# Mutating a nanobody against a phage head closure protein

A proline sits in a strand of the target, a phage head closure protein from Devosiaceae, offering a binder both a nonpolar ring and a backbone oxygen. Hydrophobic and charged side chains surround it. Every structure and binding effect described here is computed, not measured.

Target: MSGDKVPPIGTLTDRVQLKRRESLGDGGGGHRRIYVPLNSVWARVRSLAGRQGTNADGQAVAVSHSVVMRFRSDISAGDRIVYRGRNLDVVSAADLNGRRAYLSCACSETSFTG

Starting nanobody: EVQLLESGGGEVQPGGSLRLSCAASGFTISTAFFSWYRQAPGKQREWVSYIDNKGRIVYAESVKGRFTISRDNAKNTLYLQMSSLRAEDTAVYYCAKYPGTDPDVDDNYDELVWGQGTLVTVKP

The two are predicted to dock like this:
Amino acid sequence: MSGDKVPPIGTLTDRVQLKRRESLGDGGGGHRRIYVPLNSVWARVRSLAGRQGTNADGQAVAVSHSVVMRFRSDISAGDRIVYRGRNLDVVSAADLNGRRAYLSCACSETSFTG
Amino acid sequence: EVQLLESGGGEVQPGGSLRLSCAASGFTISTAFFSWYRQAPGKQREWVSYIDNKGRIVYAESVKGRFTISRDNAKNTLYLQMSSLRAEDTAVYYCAKYPGTDPDVDDNYDELVWGQGTLVTVKP
Repeated sequence: MSGDKVPPIGTLTDRVQLKRRESLGDGGGGHRRIYVPLNSVWARVRSLAGRQGTNADGQAVAVSHSVVMRFRSDISAGDRIVYRGRNLDVVSAADLNGRRAYLSCACSETSFTG
Repeated sequence: EVQLLESGGGEVQPGGSLRLSCAASGFTISTAFFSWYRQAPGKQREWVSYIDNKGRIVYAESVKGRFTISRDNAKNTLYLQMSSLRAEDTAVYYCAKYPGTDPDVDDNYDELVWGQGTLVTVKP
């Protein structure tokens, strides 16, 4: 059984900002990460007991939050959700129950590092 | 007052090209950062391309290699050069200005300033 449930009507009450992770060339043949601002949406943010996950870069991370929003196909692992000034990096994104109504994101909170 | 005005839309055959303009007034574009978005009939508005005041440029995968975003600070105008156009590119195109002047500081993106849009139609 899926651990996530379809949210009841009116339960998307958290405001979050969405950012797309993209690669930039750094001029030396390498690449660096940029988080392109997309838009803000209503979502349901829930804290979880940390679970082990693997992020888009192959690193072990704790899955600390579940973020559910209206379905969209342009958010995937490695993208970023900002919630009350905190960076919630998407570990996985899945069509909740396969109905293309909601998107469920498992996220790992990261500290900003310069 | 901050305003954006898009122009350059029109009808084009598949494989054709168009150049969209976004004329800014009430602020200097050299200190700002922007995206182009598009909205096809009956669909949600989707991000197309981004340019900031640190020289960073990124594209949505669906337009990469076909579209080029640029700015002309002397004309206070942002551009989107579109080539190899496909029927799927049919949409109203909008430019949007982000609040603030530092693209690396988190901000409330509900406060984007939008233009009125310009229609691009790629014939089937």

Residues are numbered sequentially along each chain, not by an antibody scheme. Each mutant is made from, and compared with, the working design, which at first is the starting nanobody.

## Asp52Phe

Asp52, in the binder's CDR2, only grazes target Ile34. With phenylalanine there, predicted affinity falls sharply. No reliable pose emerges, so the cause is uncertain, though the ring may be too large for the space.

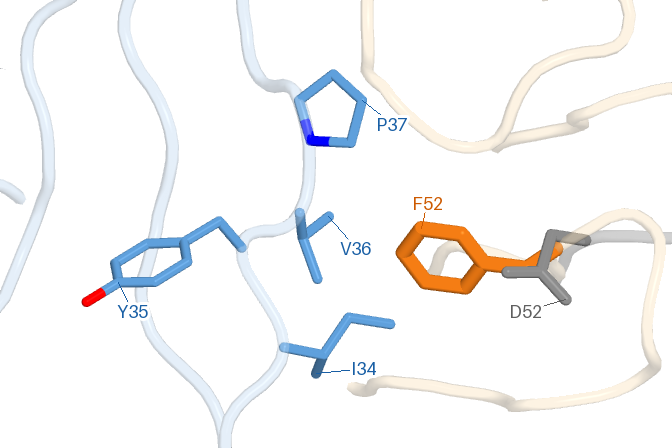
Asp52Phe overlaid on the earlier pose, with the old side chain gray, the new one orange, and target Ile34 through Pro37 blue. The close-ups each come from a single predicted structure, whose polar contacts are dashed; only those that persist from model to model count as bonds in the text.

## Asp106Glu

This mutation lengthens CDR3's Asp106, which forms a salt bridge with target Lys19. Predicted affinity is about the same. The glutamate finds no lasting partner, suggesting that the bridge contributes little.

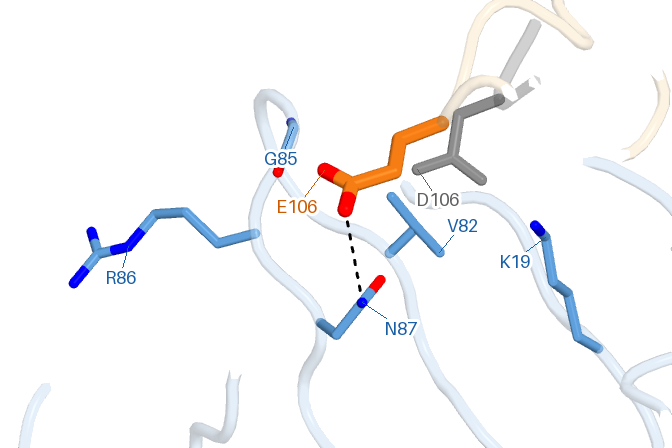
Asp106Glu near target Lys19, Val82 and Arg86.

## Tyr50Arg, Asp106Tyr and Asp110Gly

Binder Tyr50 rests against target Ile34 and Val36, while Asp106 and Asp110 pair with target Lys19 and Arg15, respectively. Replacing all three leaves predicted affinity far lower. The mutant cannot be placed with confidence. Losing a hydrophobic contact and two charges could explain this, but their shares are unknown.

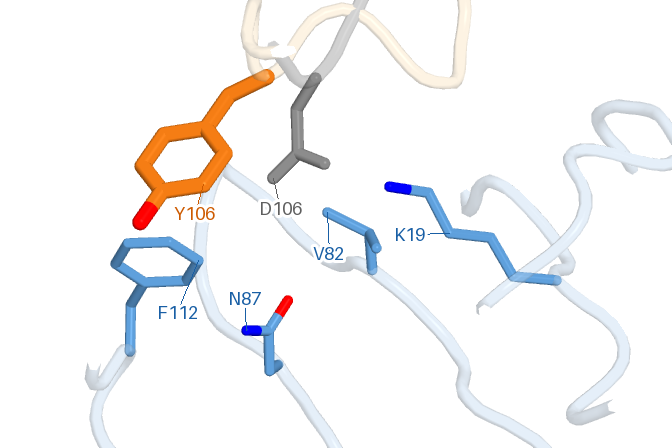
Asp106Tyr overlaid on the earlier pose, near target Lys19, Val82, Asn87 and Phe112.

## Tyr98Asp

Tyr98, in CDR3, lies against target Pro37 and hydrogen bonds to its backbone. Predicted affinity falls steeply with aspartate. There is no dependable pose to inspect, but a short, charged side chain probably cannot cover the proline as an aromatic ring does.

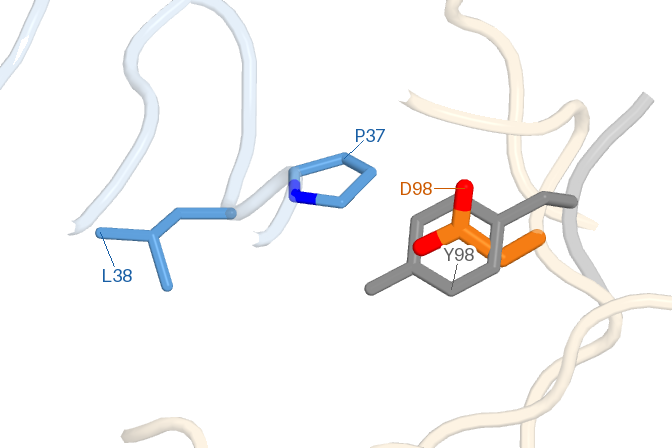
Tyr98Asp overlaid on the earlier pose, beside target Pro37 and Leu38.

## Ala32Tyr, Ile57Thr and Val105Thr

Ala32 in CDR1 and Val105 in CDR3 have no persistent target contact, and Ile57 in CDR2 just brushes target Leu24. Predicted affinity rises, and this mutant becomes the working design.

The new side chains touch no more than the old ones, but the pose shifts. Binder Asp107 gains a salt bridge with target Lys19, and binder Asn108 a hydrogen bond to target Gln17. The benefit appears indirect and cannot be assigned to one mutation.

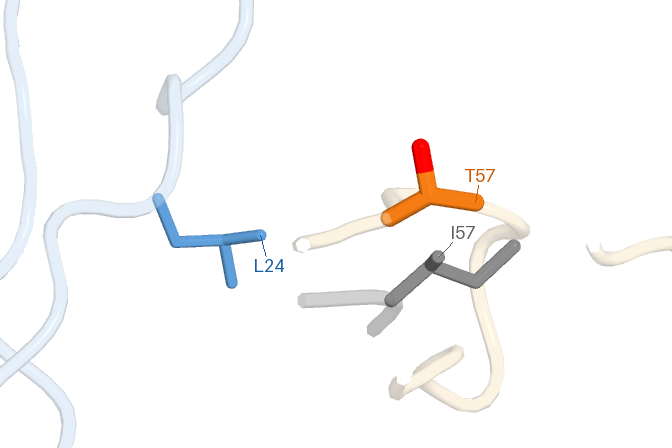
Ile57Thr beside target Leu24.

## Asp104Tyr, Tyr109Ser and Asp110Gln

Within CDR3, Asp104 pairs with target Arg32, and Asp110 now hydrogen bonds to target Ser40. Tyr109 covers target Pro37, Leu38 and Asn39, with a backbone hydrogen bond to Gln17. The triple mutant has lower predicted affinity.

In a shifted pose, Tyr104 reaches target Leu24, Gly25, Arg32 and Ile34, but Ser109 and Gln110 disengage. Target Lys19 trades binder Asp107 for Asp106. The new contacts apparently fail to offset the losses.

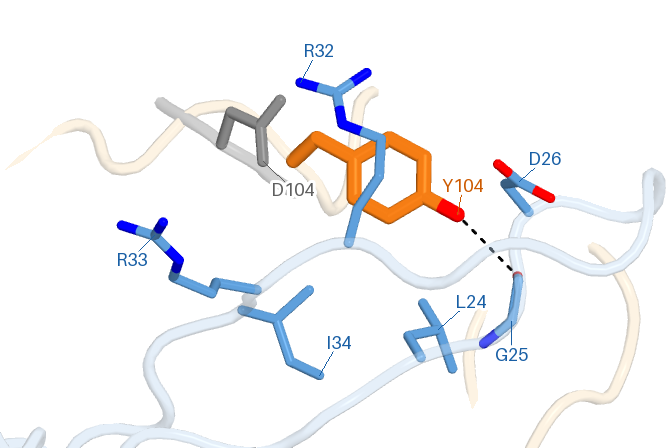
Asp104Tyr near target Leu24, Gly25, Arg32 and Ile34, with the old binder overlaid on the new pose.

## Asn108His

Histidine replaces binder Asn108, a hydrogen bond partner of target Gln17. Predicted affinity falls. The ring only skims target Gln17, Lys19 and Val82, and binder Asp107 loses its backbone hydrogen bond to target Lys19. The larger side chain may hold the loop away from the strand.

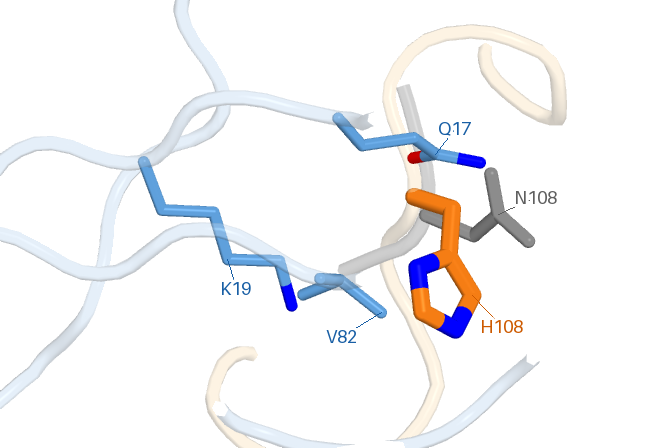
Asn108His among target Gln17, Lys19 and Val82.

## Arg56Ile, Asp107Glu and Tyr109Asn

CDR2's Arg56 leans on target Leu24, near the likewise positive target Arg32. Binder Asp107 holds target Lys19, and binder Tyr109 covers the proline patch. Predicted affinity is much lower after the three mutations. No trustworthy pose results; losing the tyrosine ring is one plausible contributor.

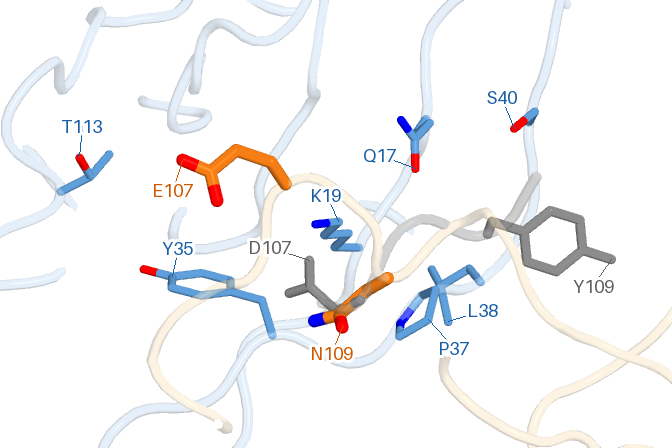
Tyr109Asn and Asp107Glu overlaid on the earlier pose, near target Gln17, Lys19, Pro37 and Leu38.

## Arg56Tyr

Here binder Arg56, in contact with target Leu24, changes alone. Predicted affinity is lower. Tyrosine spreads over target Leu24, Gly25 and Asp26 and hydrogen bonds to the Gly27 backbone, while binder Asp107 loses its close fit against target Lys19. Accommodating the ring may disturb the interface elsewhere.

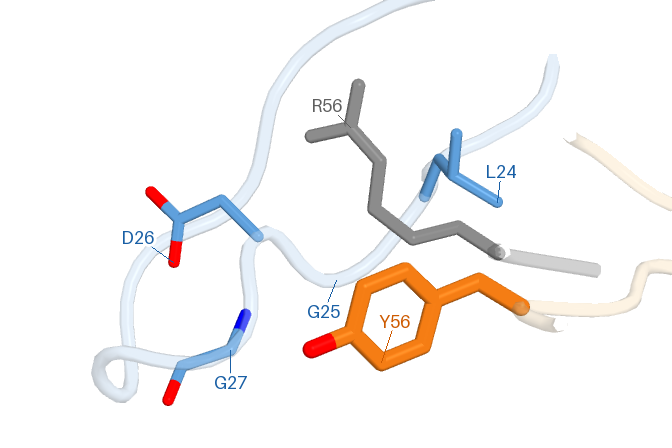
Arg56Tyr beside target Leu24 through Gly27.

## Asp110Lys

This mutation reverses the charge of binder Asp110, the partner of target Ser40. Predicted affinity falls by a wide margin. Lysine scarcely reaches target Gln17, binder Asp107 loses its salt bridge, and binder Tyr109 leaves target Leu38. A long, positive side chain seems to unsettle this whole stretch of CDR3.

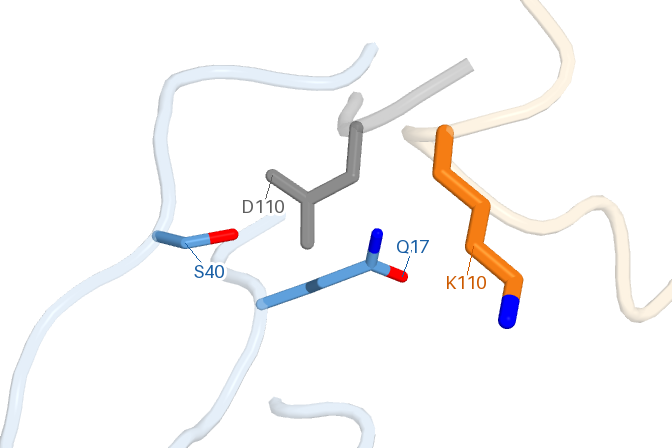
Asp110Lys near target Gln17 and Ser40.

## Tyr109Asp

Aspartate replaces the binder ring that covers target Pro37, Leu38 and Asn39. The result is lower predicted affinity. Asp109 keeps no stable contact, and neighbouring Asp110 loses its bond to target Ser40. The ring likely both buries surface and steadies the loop.

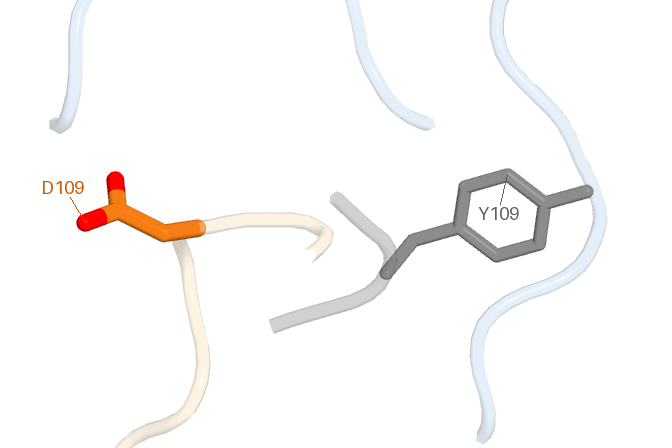
Tyr109Asp, with the old binder overlaid on the new pose and no target residue close enough to draw.

## Asp107Tyr

Binder Asp107 engages target Lys19 through a salt bridge, close packing and a backbone hydrogen bond. With tyrosine, predicted affinity is higher, and the mutation joins the working design.

Of those contacts, only the backbone bond survives, and binder Asn108 loses its hydrogen bond to target Gln17. However, binder Tyr37 and Asp106 settle against target Pro37 and Tyr35, respectively, and binder Pro103 gains a backbone hydrogen bond to target Arg32. A better overall fit may outweigh the lost charge pair.

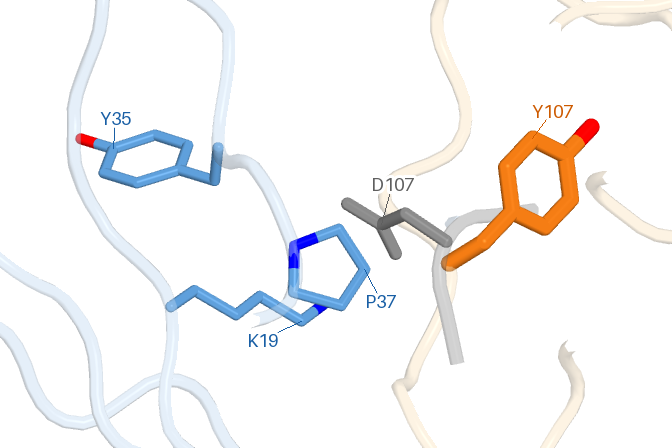
Asp107Tyr near target Lys19, Tyr35 and Pro37.

## Asp52Ser, Tyr107Phe and Asn108Pro

Binder Asp52 now lightly touches target Leu24. Binder Tyr107 and Asn108 both hydrogen bond to target Lys19, and Asn108 also rests against target Gln17. Together, the mutations make predicted affinity fall sharply. The pose is unresolved. Proline restricts the backbone and cannot donate a hydrogen bond, making it a suspect, though its effect is not isolated.

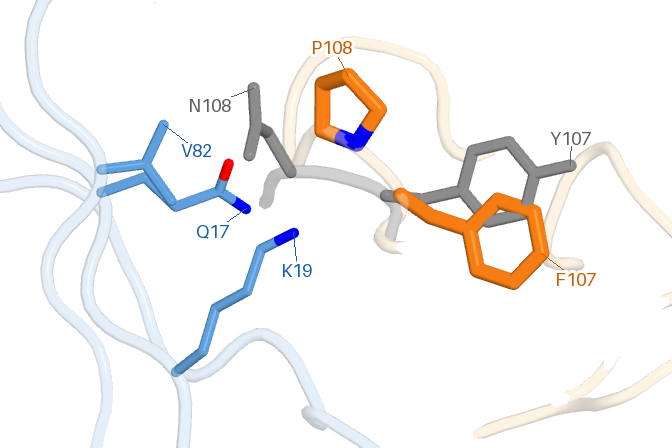
Asn108Pro and Tyr107Phe near target Gln17, Lys19 and Val82.

## Arg56Asn

Binder Arg56, still against target Leu24, becomes asparagine. Predicted affinity holds roughly level, and the working design keeps arginine. Asn56 contacts target Leu24 through Asp26 and bonds to the Gly25 backbone, while target Arg32 switches its salt bridge from binder Asp104 to Asp52. Gains and losses seem to cancel.

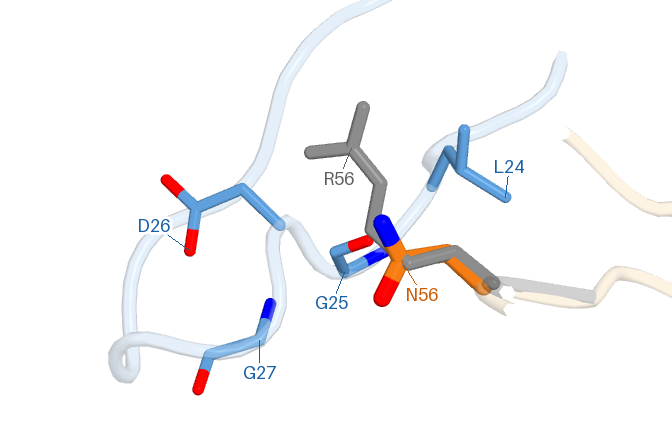
Arg56Asn beside target Leu24 through Gly27.

## Val58Pro, Thr105Ile and Tyr109Phe

In the binder, CDR2's Val58 meets target Glu22 and Leu24, Thr105 has no regular partner, and Tyr109 covers the proline patch. Predicted affinity falls for this combination. Contacts at the three positions are unchanged, but binder Tyr50 leaves target Leu24. Target Arg32 loses its bond with binder Pro103, despite fitting closer to Asp104. The cost may lie in altered loop shape.

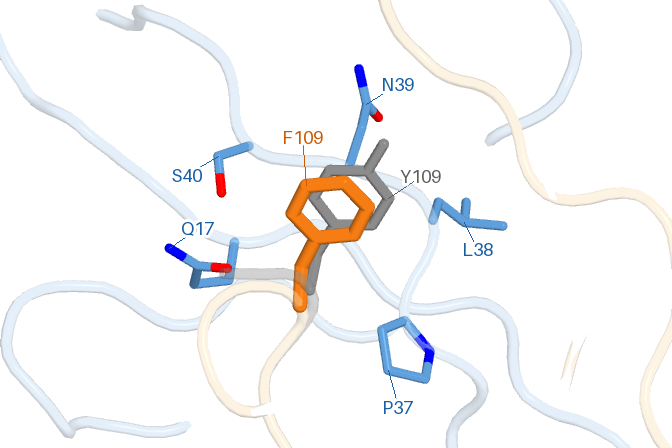
Tyr109Phe in the triple mutant, near target Gln17 and Pro37 through Ser40.

## Tyr109Phe

Alone, this mutation removes just the hydroxyl from the binder ring over target Pro37, Leu38 and Asn39. Predicted affinity is essentially unchanged, and tyrosine stays. Phenylalanine keeps the same contacts, although binder Tyr37 eases off target Pro37. The hydroxyl seems dispensable, which points to Val58Pro, Thr105Ile or the combination as the cause of the preceding fall.

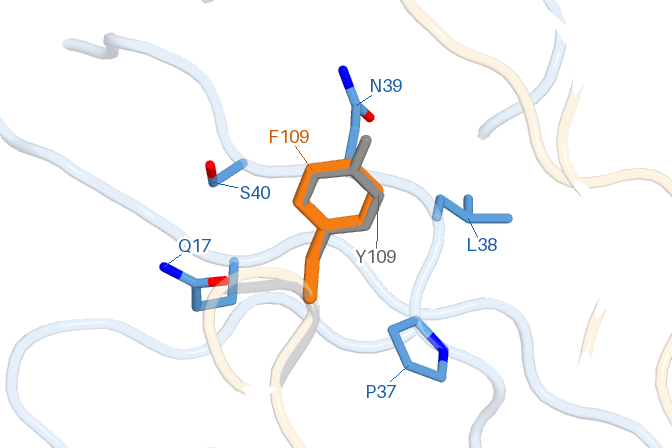
Tyr109Phe alone, near target Gln17 and Pro37 through Ser40.

## The resulting design and what the target favors

The best design carries Ala32Tyr, Ile57Thr, Val105Thr and Asp107Tyr. Its predicted affinity is far higher than the starting nanobody's, and its interface is modelled with moderate confidence.

Final nanobody: EVQLLESGGGEVQPGGSLRLSCAASGFTISTYFFSWYRQAPGKQREWVSYIDNKGRTVYAESVKGRFTISRDNAKNTLYLQMSSLRAEDTAVYYCAKYPGTDPDTDYNYDELVWGQGTLVTVKP

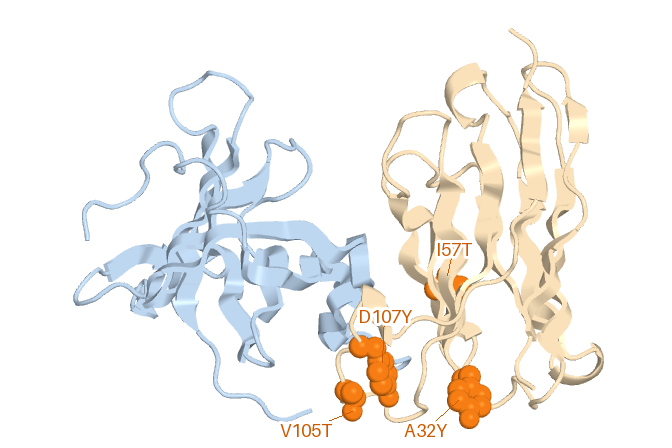
The final complex, with the target pale blue, the binder pale orange and the mutated side chains as orange spheres.

The predictions favor aromatic rings around target Pro37, supplied by binder Tyr37, Tyr98 and either tyrosine or phenylalanine at 109. Binder Trp47, Tyr50 and Val58 extend the nonpolar cover across target Leu24, Ile34 and Val36.

They also favor hydrogen bonds from binder residues 107 to 110 to target Gln17, Lys19 and Ser40, with tyrosine at 107, asparagine at 108 and aspartate at 110. Binder Asp104 and Asp106 complement target Arg32 and Arg80.

The computed results argue against aspartate at binder positions 98 or 109, lysine at 110, histidine at 108, and aromatic bulk at 52 or 56, even where that bulk adds local contacts.